The target is a plasmid stabilization protein from the Chryseobacterium group, possibly one domain of it: MYIFWTNRAKSDLEILEDFLIENWGFDVLEDFYEILERKISLLENGNLIHQKYEDTEFHKLLVTKHNSIIYEISGNQINLLNMINNFRNPDSNYNLITEK

The starting binder is a nanobody (VHH): EVQLVESGGGLVQPGGSLRLSCAASGFTSGDLLMSWVRQAPGKGLEWVATISLGDRSKYYVDSVKGRFTISRDNAKKSLYLQMNSLRAEDTAVYYCARLLGLRAVRTGEVDIAHRGQGTLVTVSS

Folding the sequences together gives this model.
Amino acid sequence: MYIFWTNRAKSDLEILEDFLIENWGFDVLEDFYEILERKISLLENGNLIHQKYEDTEFHKLLVTKHNSIIYEISGNQINLLNMINNFRNPDSNYNLITEK
Amino acid sequence: EVQLVESGGGLVQPGGSLRLSCAASGFTSGDLLMSWVRQAPGKGLEWVATISLGDRSKYYVDSVKGRFTISRDNAKKSLYLQMNSLRAEDTAVYYCARLLGLRAVRTGEVDIAHRGQGTLVTVSS
């Protein structure tokens, strides 16, 4: 599978990087990247079962207990759409993802 | 298969500039972190710089801060290193590399997943 990072997903990752450094330090960011790289590799290699995001056509990849990636599958390409905080208001996350 | 091909090395005088390029192929995933490492004659590998997937988060070894700039073009699948104010101690083979995580940024420890063949930079009068 080909992984494509949308501009929104890149921006979400950058904001999360800044948050992790400012509030938890570089060691936490280092750990986060280790996990993220492993999860993206599983997604690329097809070594996971795609989990549906709520009642939408989108999918959810759990990265850490605090963060998930929302993605869609189009042929042999996976488009990463957003990174969300798992404990933030669920309605806010849903509205952001389902808006055009 | 991931392949990395470096270019742009050469002989340059102290104070001069070079721009290294890396052409990446087989990168079909979110290659989140891309790096430059170097190996001076008779020495081990030294981490030089790392850039995140966006071009916002950039990290450098202290000895090159203010002189080197890492950048990437994701559409062209290319990584660059702009080297200014070059010094004799910058003489090395430079490798475009994918490292395992961010450990090199904190410790300087180089743990390479993939690298190219390198391009030689010689800084000499």

The site is largely helical. It mixes acidic target residues (E14, E17, D18, E30, E37, E44) with nonpolar and aromatic ones (L13, I21, F26, L29, Y33), beside a strand carrying Y2, I3 and W5. Numbering runs sequentially along each chain, without an antibody scheme.

Every verdict on binding comes from a predicted score for the interface, and the structures too are computed, not measured. Each variant is made from the baseline, the best design so far, and replaces it only if superior. Swaps are always in the binder.

Problem: What does G to N at position 101, in CDR3, do?

Solution: The variant is inferior by the score. The G101 backbone hydrogen-bonds to target E37, whereas N101 loses that bond and only grazes target E34. Binder L102 and V105 also lose contact with target Y33 and F26, respectively, so adding a side chain here may disturb the loop.

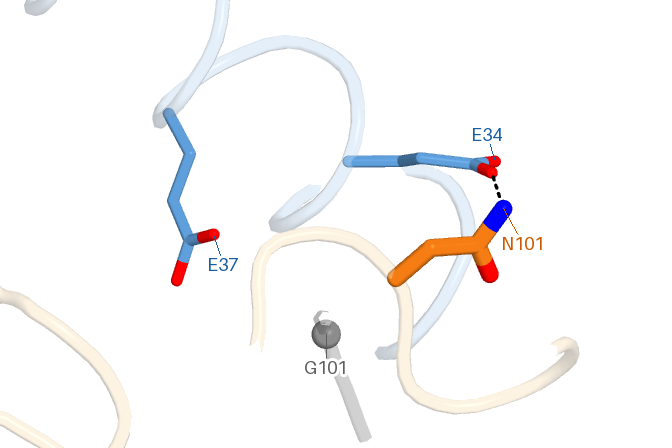
G to N at position 101, with the old residue in gray, the new in orange, and target E34 and E37 in blue. Only one of the repeated predictions is pictured each time, with dashes for its possible hydrogen bonds; the text goes by what most predictions agree on, which may be fewer bonds.

Problem: How does A to G at position 104, in CDR3, fare?

Solution: The score is about level, so A104 stays. Alanine has no steady target contact, and glycine merely brushes target E30. CDR1 gains backbone hydrogen bonds to target E37 and E44 while binder L102 loses much of its packing, changes that may offset each other.

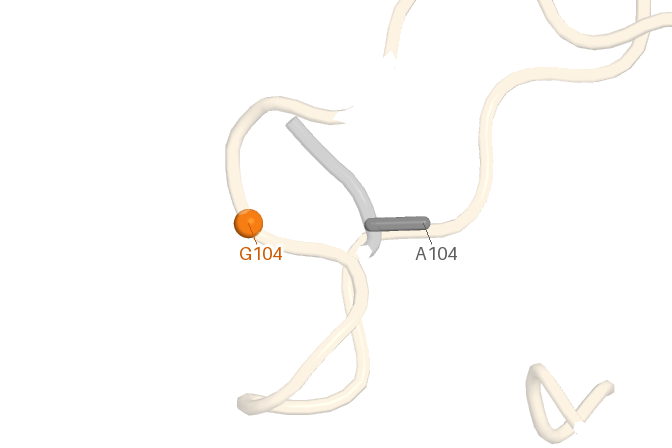
A to G at position 104, with the old binder laid onto the new pose and no target residue near enough to draw.

Problem: What follows from L to H at position 33 (CDR1) with R to K at position 56 (CDR2)?

Solution: By the score, the pair is inferior. Binder L33 rests against target Y33, but the more polar H33 only skims target E37. R56 forms salt bridges with target E14 and D18, while the shorter K56 hardly reaches E14. Either loss could be responsible.

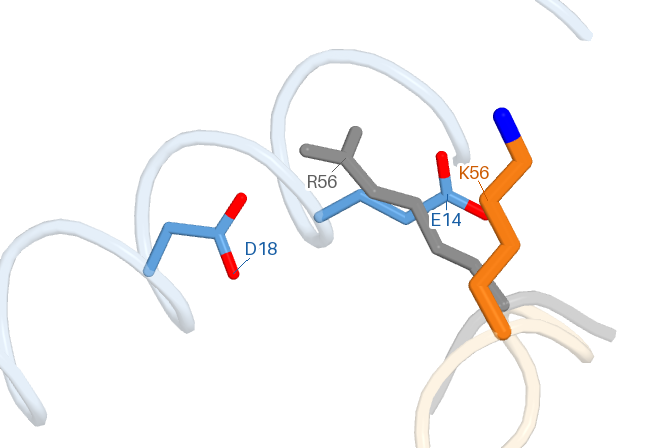
R to K at position 56, with target E14 and D18.

Problem: How does S to V at position 57, in CDR2, compare?

Solution: It is superior by the score and becomes the baseline. Serine hydrogen-bonds to target E17; valine instead packs against target E17 and L29, and binder S52 takes up a bond to E17. The likely benefit is added nonpolar contact while the glutamate keeps a polar partner.

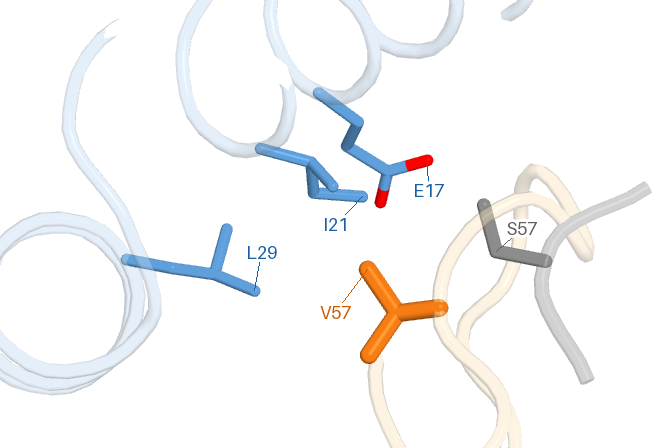
S to V at position 57, with target E17, I21 and L29.

Problem: What about D to L at position 31 (CDR1) with G to T at position 54 (CDR2)?

Solution: The score rates this variant superior, and both swaps carry forward. G54 makes only glancing contact, whereas T54, with its methyl and hydroxyl groups, fits against target L13, E14 and E17 and hydrogen-bonds to E17 in place of binder S52. Binder position 31 has no steady contact either way. Threonine offers the visible explanation, but removing a negative charge when the target is acidic could also help.

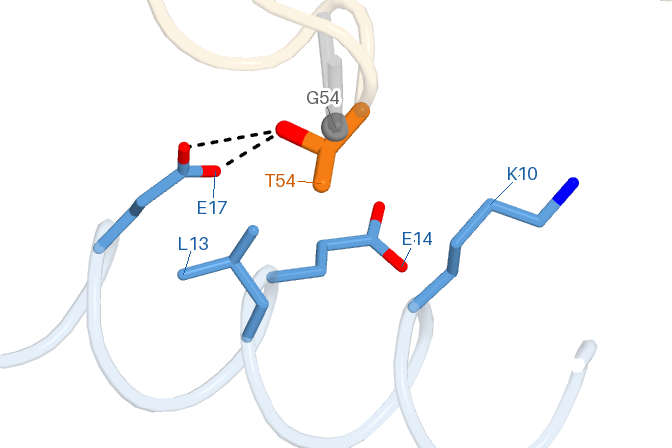
G to T at position 54, with target K10, L13, E14 and E17.

Problem: What happens with L to W at position 53, in CDR2?

Solution: The result is far inferior by the score. L53 lies against target W5 and K10, and W53 keeps only W5. The pose shifts, with binder T28 losing its packing against target Y2 and E44, and binder L32 leaving target W5. The indole is probably too bulky for this space.

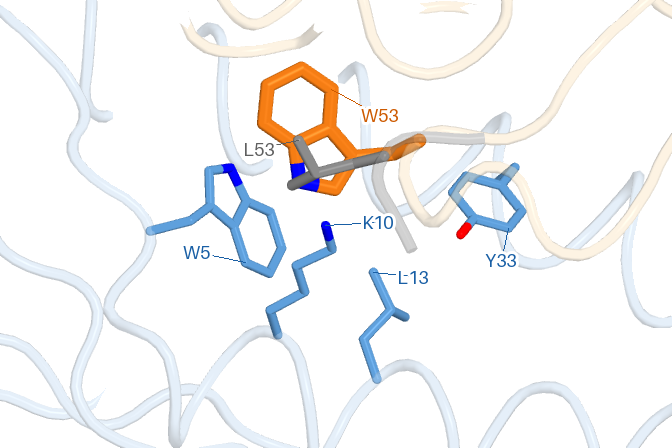
L to W at position 53, with target W5, K10, L13 and Y33.

Problem: Where does L to D at position 102, in CDR3, leave the design?

Solution: It is far inferior to the baseline by the score. L102 nestles among target F26, L29, E30 and Y33. Aspartate gives up that mostly nonpolar patch and sits by target E34, a like charge. Binder G101 also loses its bond to target E37. Lost packing and repulsion plausibly outweigh the salt bridges that form elsewhere.

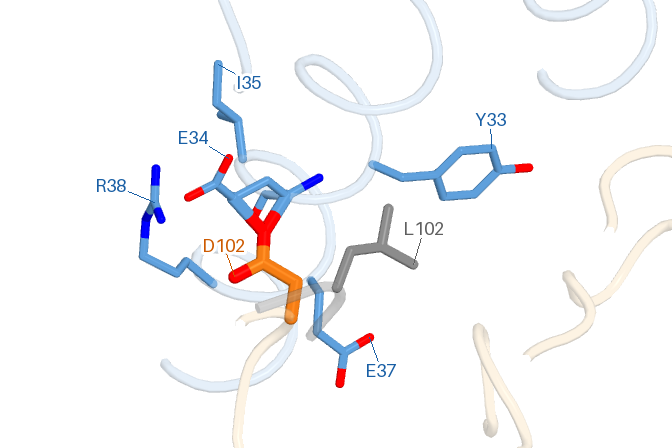
L to D at position 102, with the old binder laid onto the new pose, beside target Y33, E34 and E37.

Problem: What is the effect of V to N at position 57, in CDR2?

Solution: By the score, this swap is far inferior. N57 trades valine's packing against target E17 and L29 for a hydrogen bond to E17. Binder T54 meanwhile loses its own bond to E17 and its packing against target L13 and E17. As with serine, a polar contact seems a poor substitute for nonpolar bulk here.

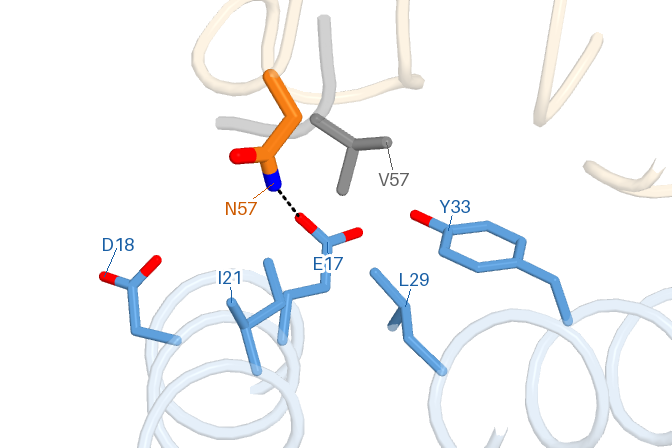
V to N at position 57, with target E17, I21 and L29.

Problem: How does R to A at position 56, in CDR2, turn out?

Solution: The score is essentially unchanged, and the baseline keeps R56. The salt bridges to target E14 and D18 disappear, while A56 packs against target E17 and binder S52 regains its bond there. The bridges apparently add little that cannot be replaced, as is common for charge pairs competing with water.

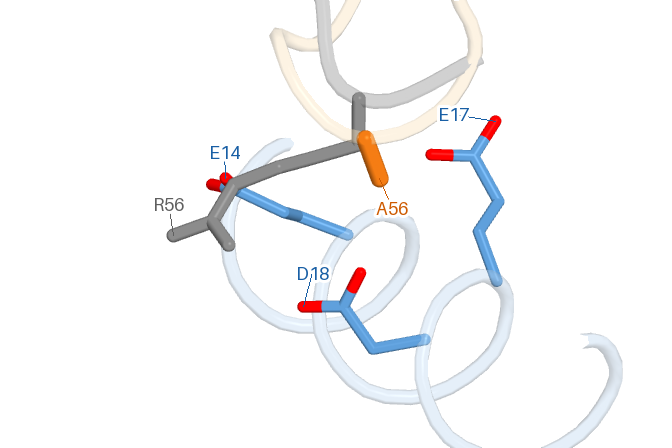
R to A at position 56, with target E14, E17 and D18.

Problem: What comes of T to Y at position 28 and S to H at position 29 (CDR1), plus T to N at position 54 (CDR2)?

Solution: Together they are far inferior by the score. T28 packs against target Y2 and E44, hydrogen-bonds to E44 and pairs backbone to backbone with target I3; Y28 holds no steady contact. H29 finds target F4, replacing serine's faint contacts. N54 loses threonine's packing and its bond to target E17. Both threonines seem to fit better than their replacements, though the effects cannot be separated.

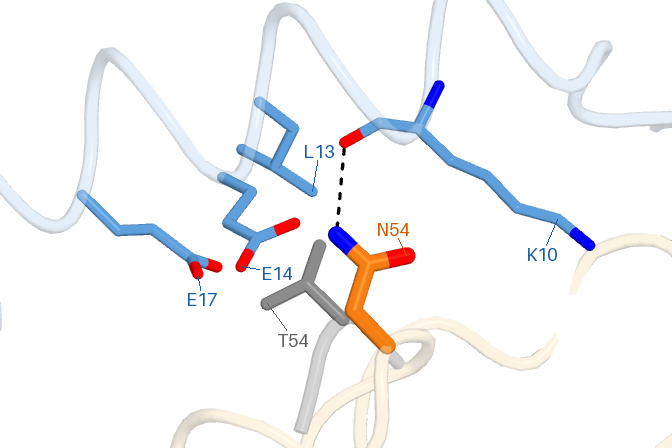
T to N at position 54, with target K10, L13, E14 and E17.

Problem: How do T to G at position 54 and V to D at position 57 (CDR2) fare with D to N at position 111 (CDR3)?

Solution: The score marks the combination far inferior. G54 lacks the side chain that engages target L13, E14 and E17, and D57 replaces valine's packing with a negative charge near E17. Position 111 has no steady target contact before or after, so suspicion falls on CDR2.

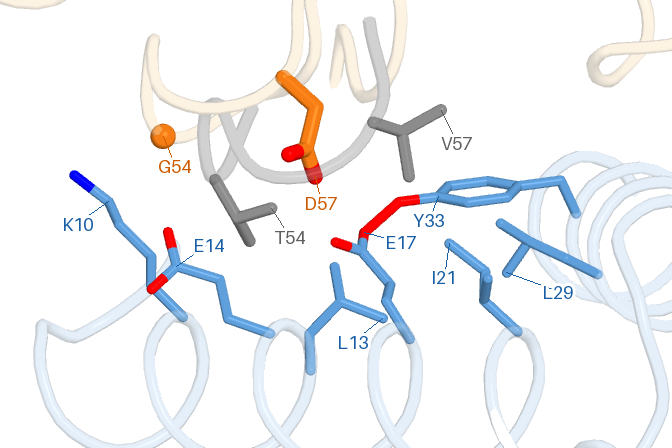
T to G at position 54 and V to D at position 57, with target L13, E14, E17 and L29.

Problem: What do F to I at position 27 (CDR1) and V to I at position 105 (CDR3) do together?

Solution: This variant is inferior by the score. F27 only brushes target Y2, while I27 packs against target Y2 and E44. However, binder T28 loses its packing with both and its hydrogen bond to E44, which may be a poor exchange. Position 105 leans on target F26 either way.

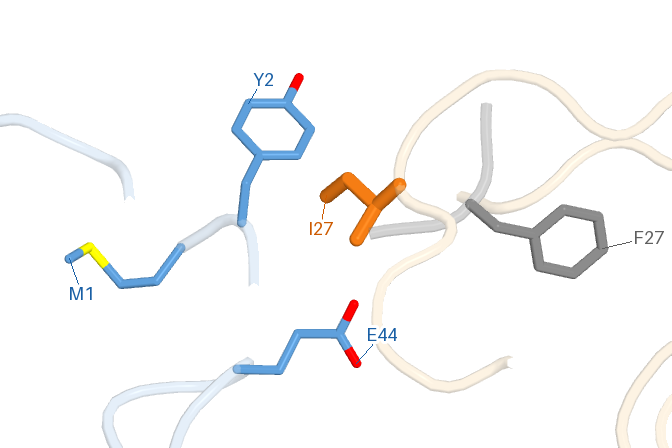
F to I at position 27, with target M1, Y2 and E44.

Problem: What if the only swaps are T to G at position 54 and V to D at position 57?

Solution: The pair is far inferior by the score, so the drop does not require the swap at position 111. Again G54 loses threonine's contacts and D57 sits near the like charge of target E17. Binder T28 also loses its hold on target Y2 and E44, suggesting that the disturbance spreads from CDR2 to CDR1.

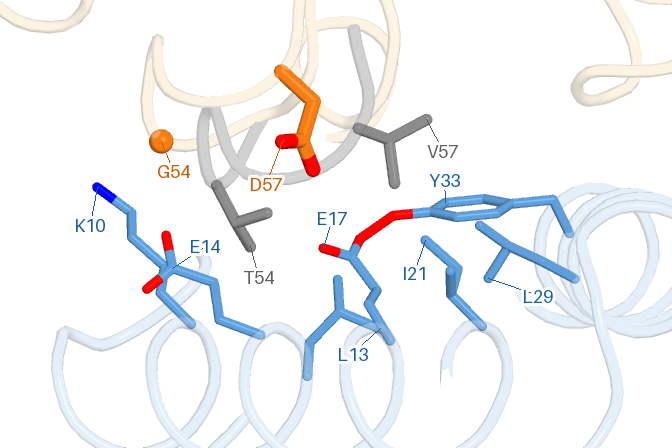
T to G at position 54 and V to D at position 57, with target L13, E14, E17 and L29.

Problem: What results from G to S at position 30 (CDR1), R to Y at position 56 (CDR2) and L to H at position 100 (CDR3)?

Solution: The variant is superior by the score, and all three swaps enter the baseline. In place of arginine's salt bridges, Y56 lies across target E14, E17, D18 and I21 and hydrogen-bonds to D18. Binder S29 and S52 gain bonds to target E44 and E17, respectively. Binder positions 30 and 100 still only graze target I3 and E37. Tyrosine's broad ring and hydroxyl are a plausible cause, but this swap is not tested alone.

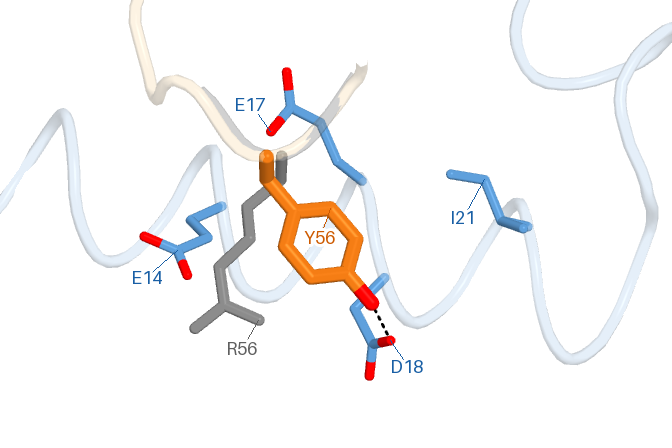
R to Y at position 56, with target E14, E17, D18 and I21.

Problem: How does L to F at position 102 fare with R to L at position 106, both in CDR3?

Solution: By the score, the result is far inferior. F102 keeps leucine's partners and adds a backbone bond to target E30, while L106 trades arginine's salt bridge with E30 for contact with target F26. Binder T28 and G101 lose their backbone bonds to the target, and binder V57 leaves target L29. The larger ring may unsettle the wider interface.

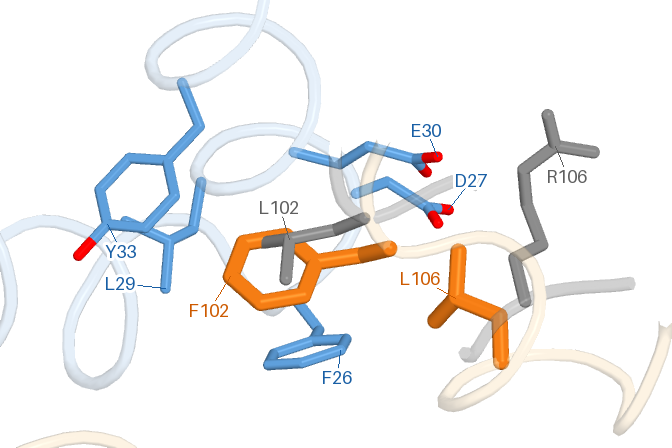
L to F at position 102 and R to L at position 106, with target F26, L29, E30 and Y33.

Problem: What does R to L at position 106 do alone?

Solution: It is inferior by the score. Leucine again meets target F26, which apparently does not repay the lost salt bridge to target E30. The drop is smaller than with both swaps, implying that F102 adds a cost in that pair.

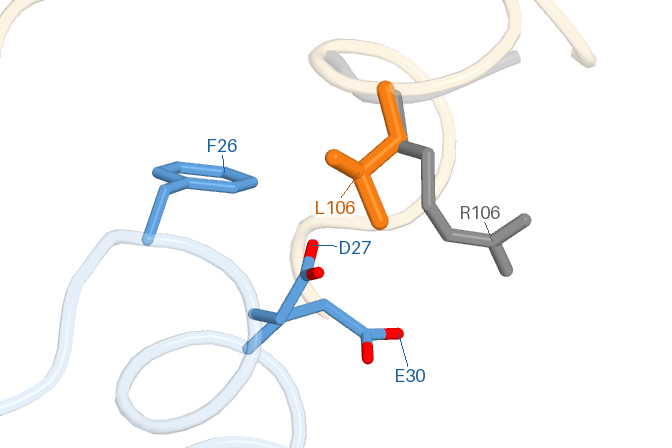
R to L at position 106, with target F26, D27 and E30.

The best design overall carries S30, L31, T54, Y56, V57 and H100. It is far superior to the start by the score, and its interface is predicted with confidence.

Its sequence is: EVQLVESGGGLVQPGGSLRLSCAASGFTSSLLLMSWVRQAPGKGLEWVATISLTDYVKYYVDSVKGRFTISRDNAKKSLYLQMNSLRAEDTAVYYCARLHGLRAVRTGEVDIAHRGQGTLVTVSS

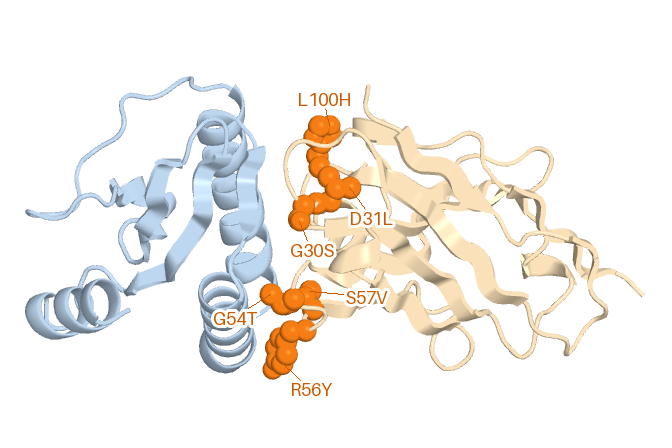
The whole final complex, with the target pale blue, the binder pale orange, and side chains that differ from the start as orange spheres.

The predictions favor a binder that packs closely against this acidic surface and adds well-placed hydrogen bonds. In CDR2, that means leucine at 53 against target W5 and K10, and a compact nonpolar side chain at 57 against target E17 and L29. Threonine at 54 and tyrosine at 56 appear to suit target E17 and D18, though each arrives alongside other swaps.

In CDR1, the predictions favor keeping the small polar T28 beside the target's strand and E44, and leucines at 32 and 33 against target W5 and Y33. In CDR3, they favor glycine at 101 bonded to target E37, leucine at 102 on the target's F26, L29 and Y33 patch, and arginine at 106 paired with target E30. Positive charge seems useful at 106 but dispensable at 56.

They disfavor large aromatics at binder positions 53 and probably 102, polar side chains at 57, aspartate beside the target's glutamates, and swaps that gain one contact by displacing a neighbor.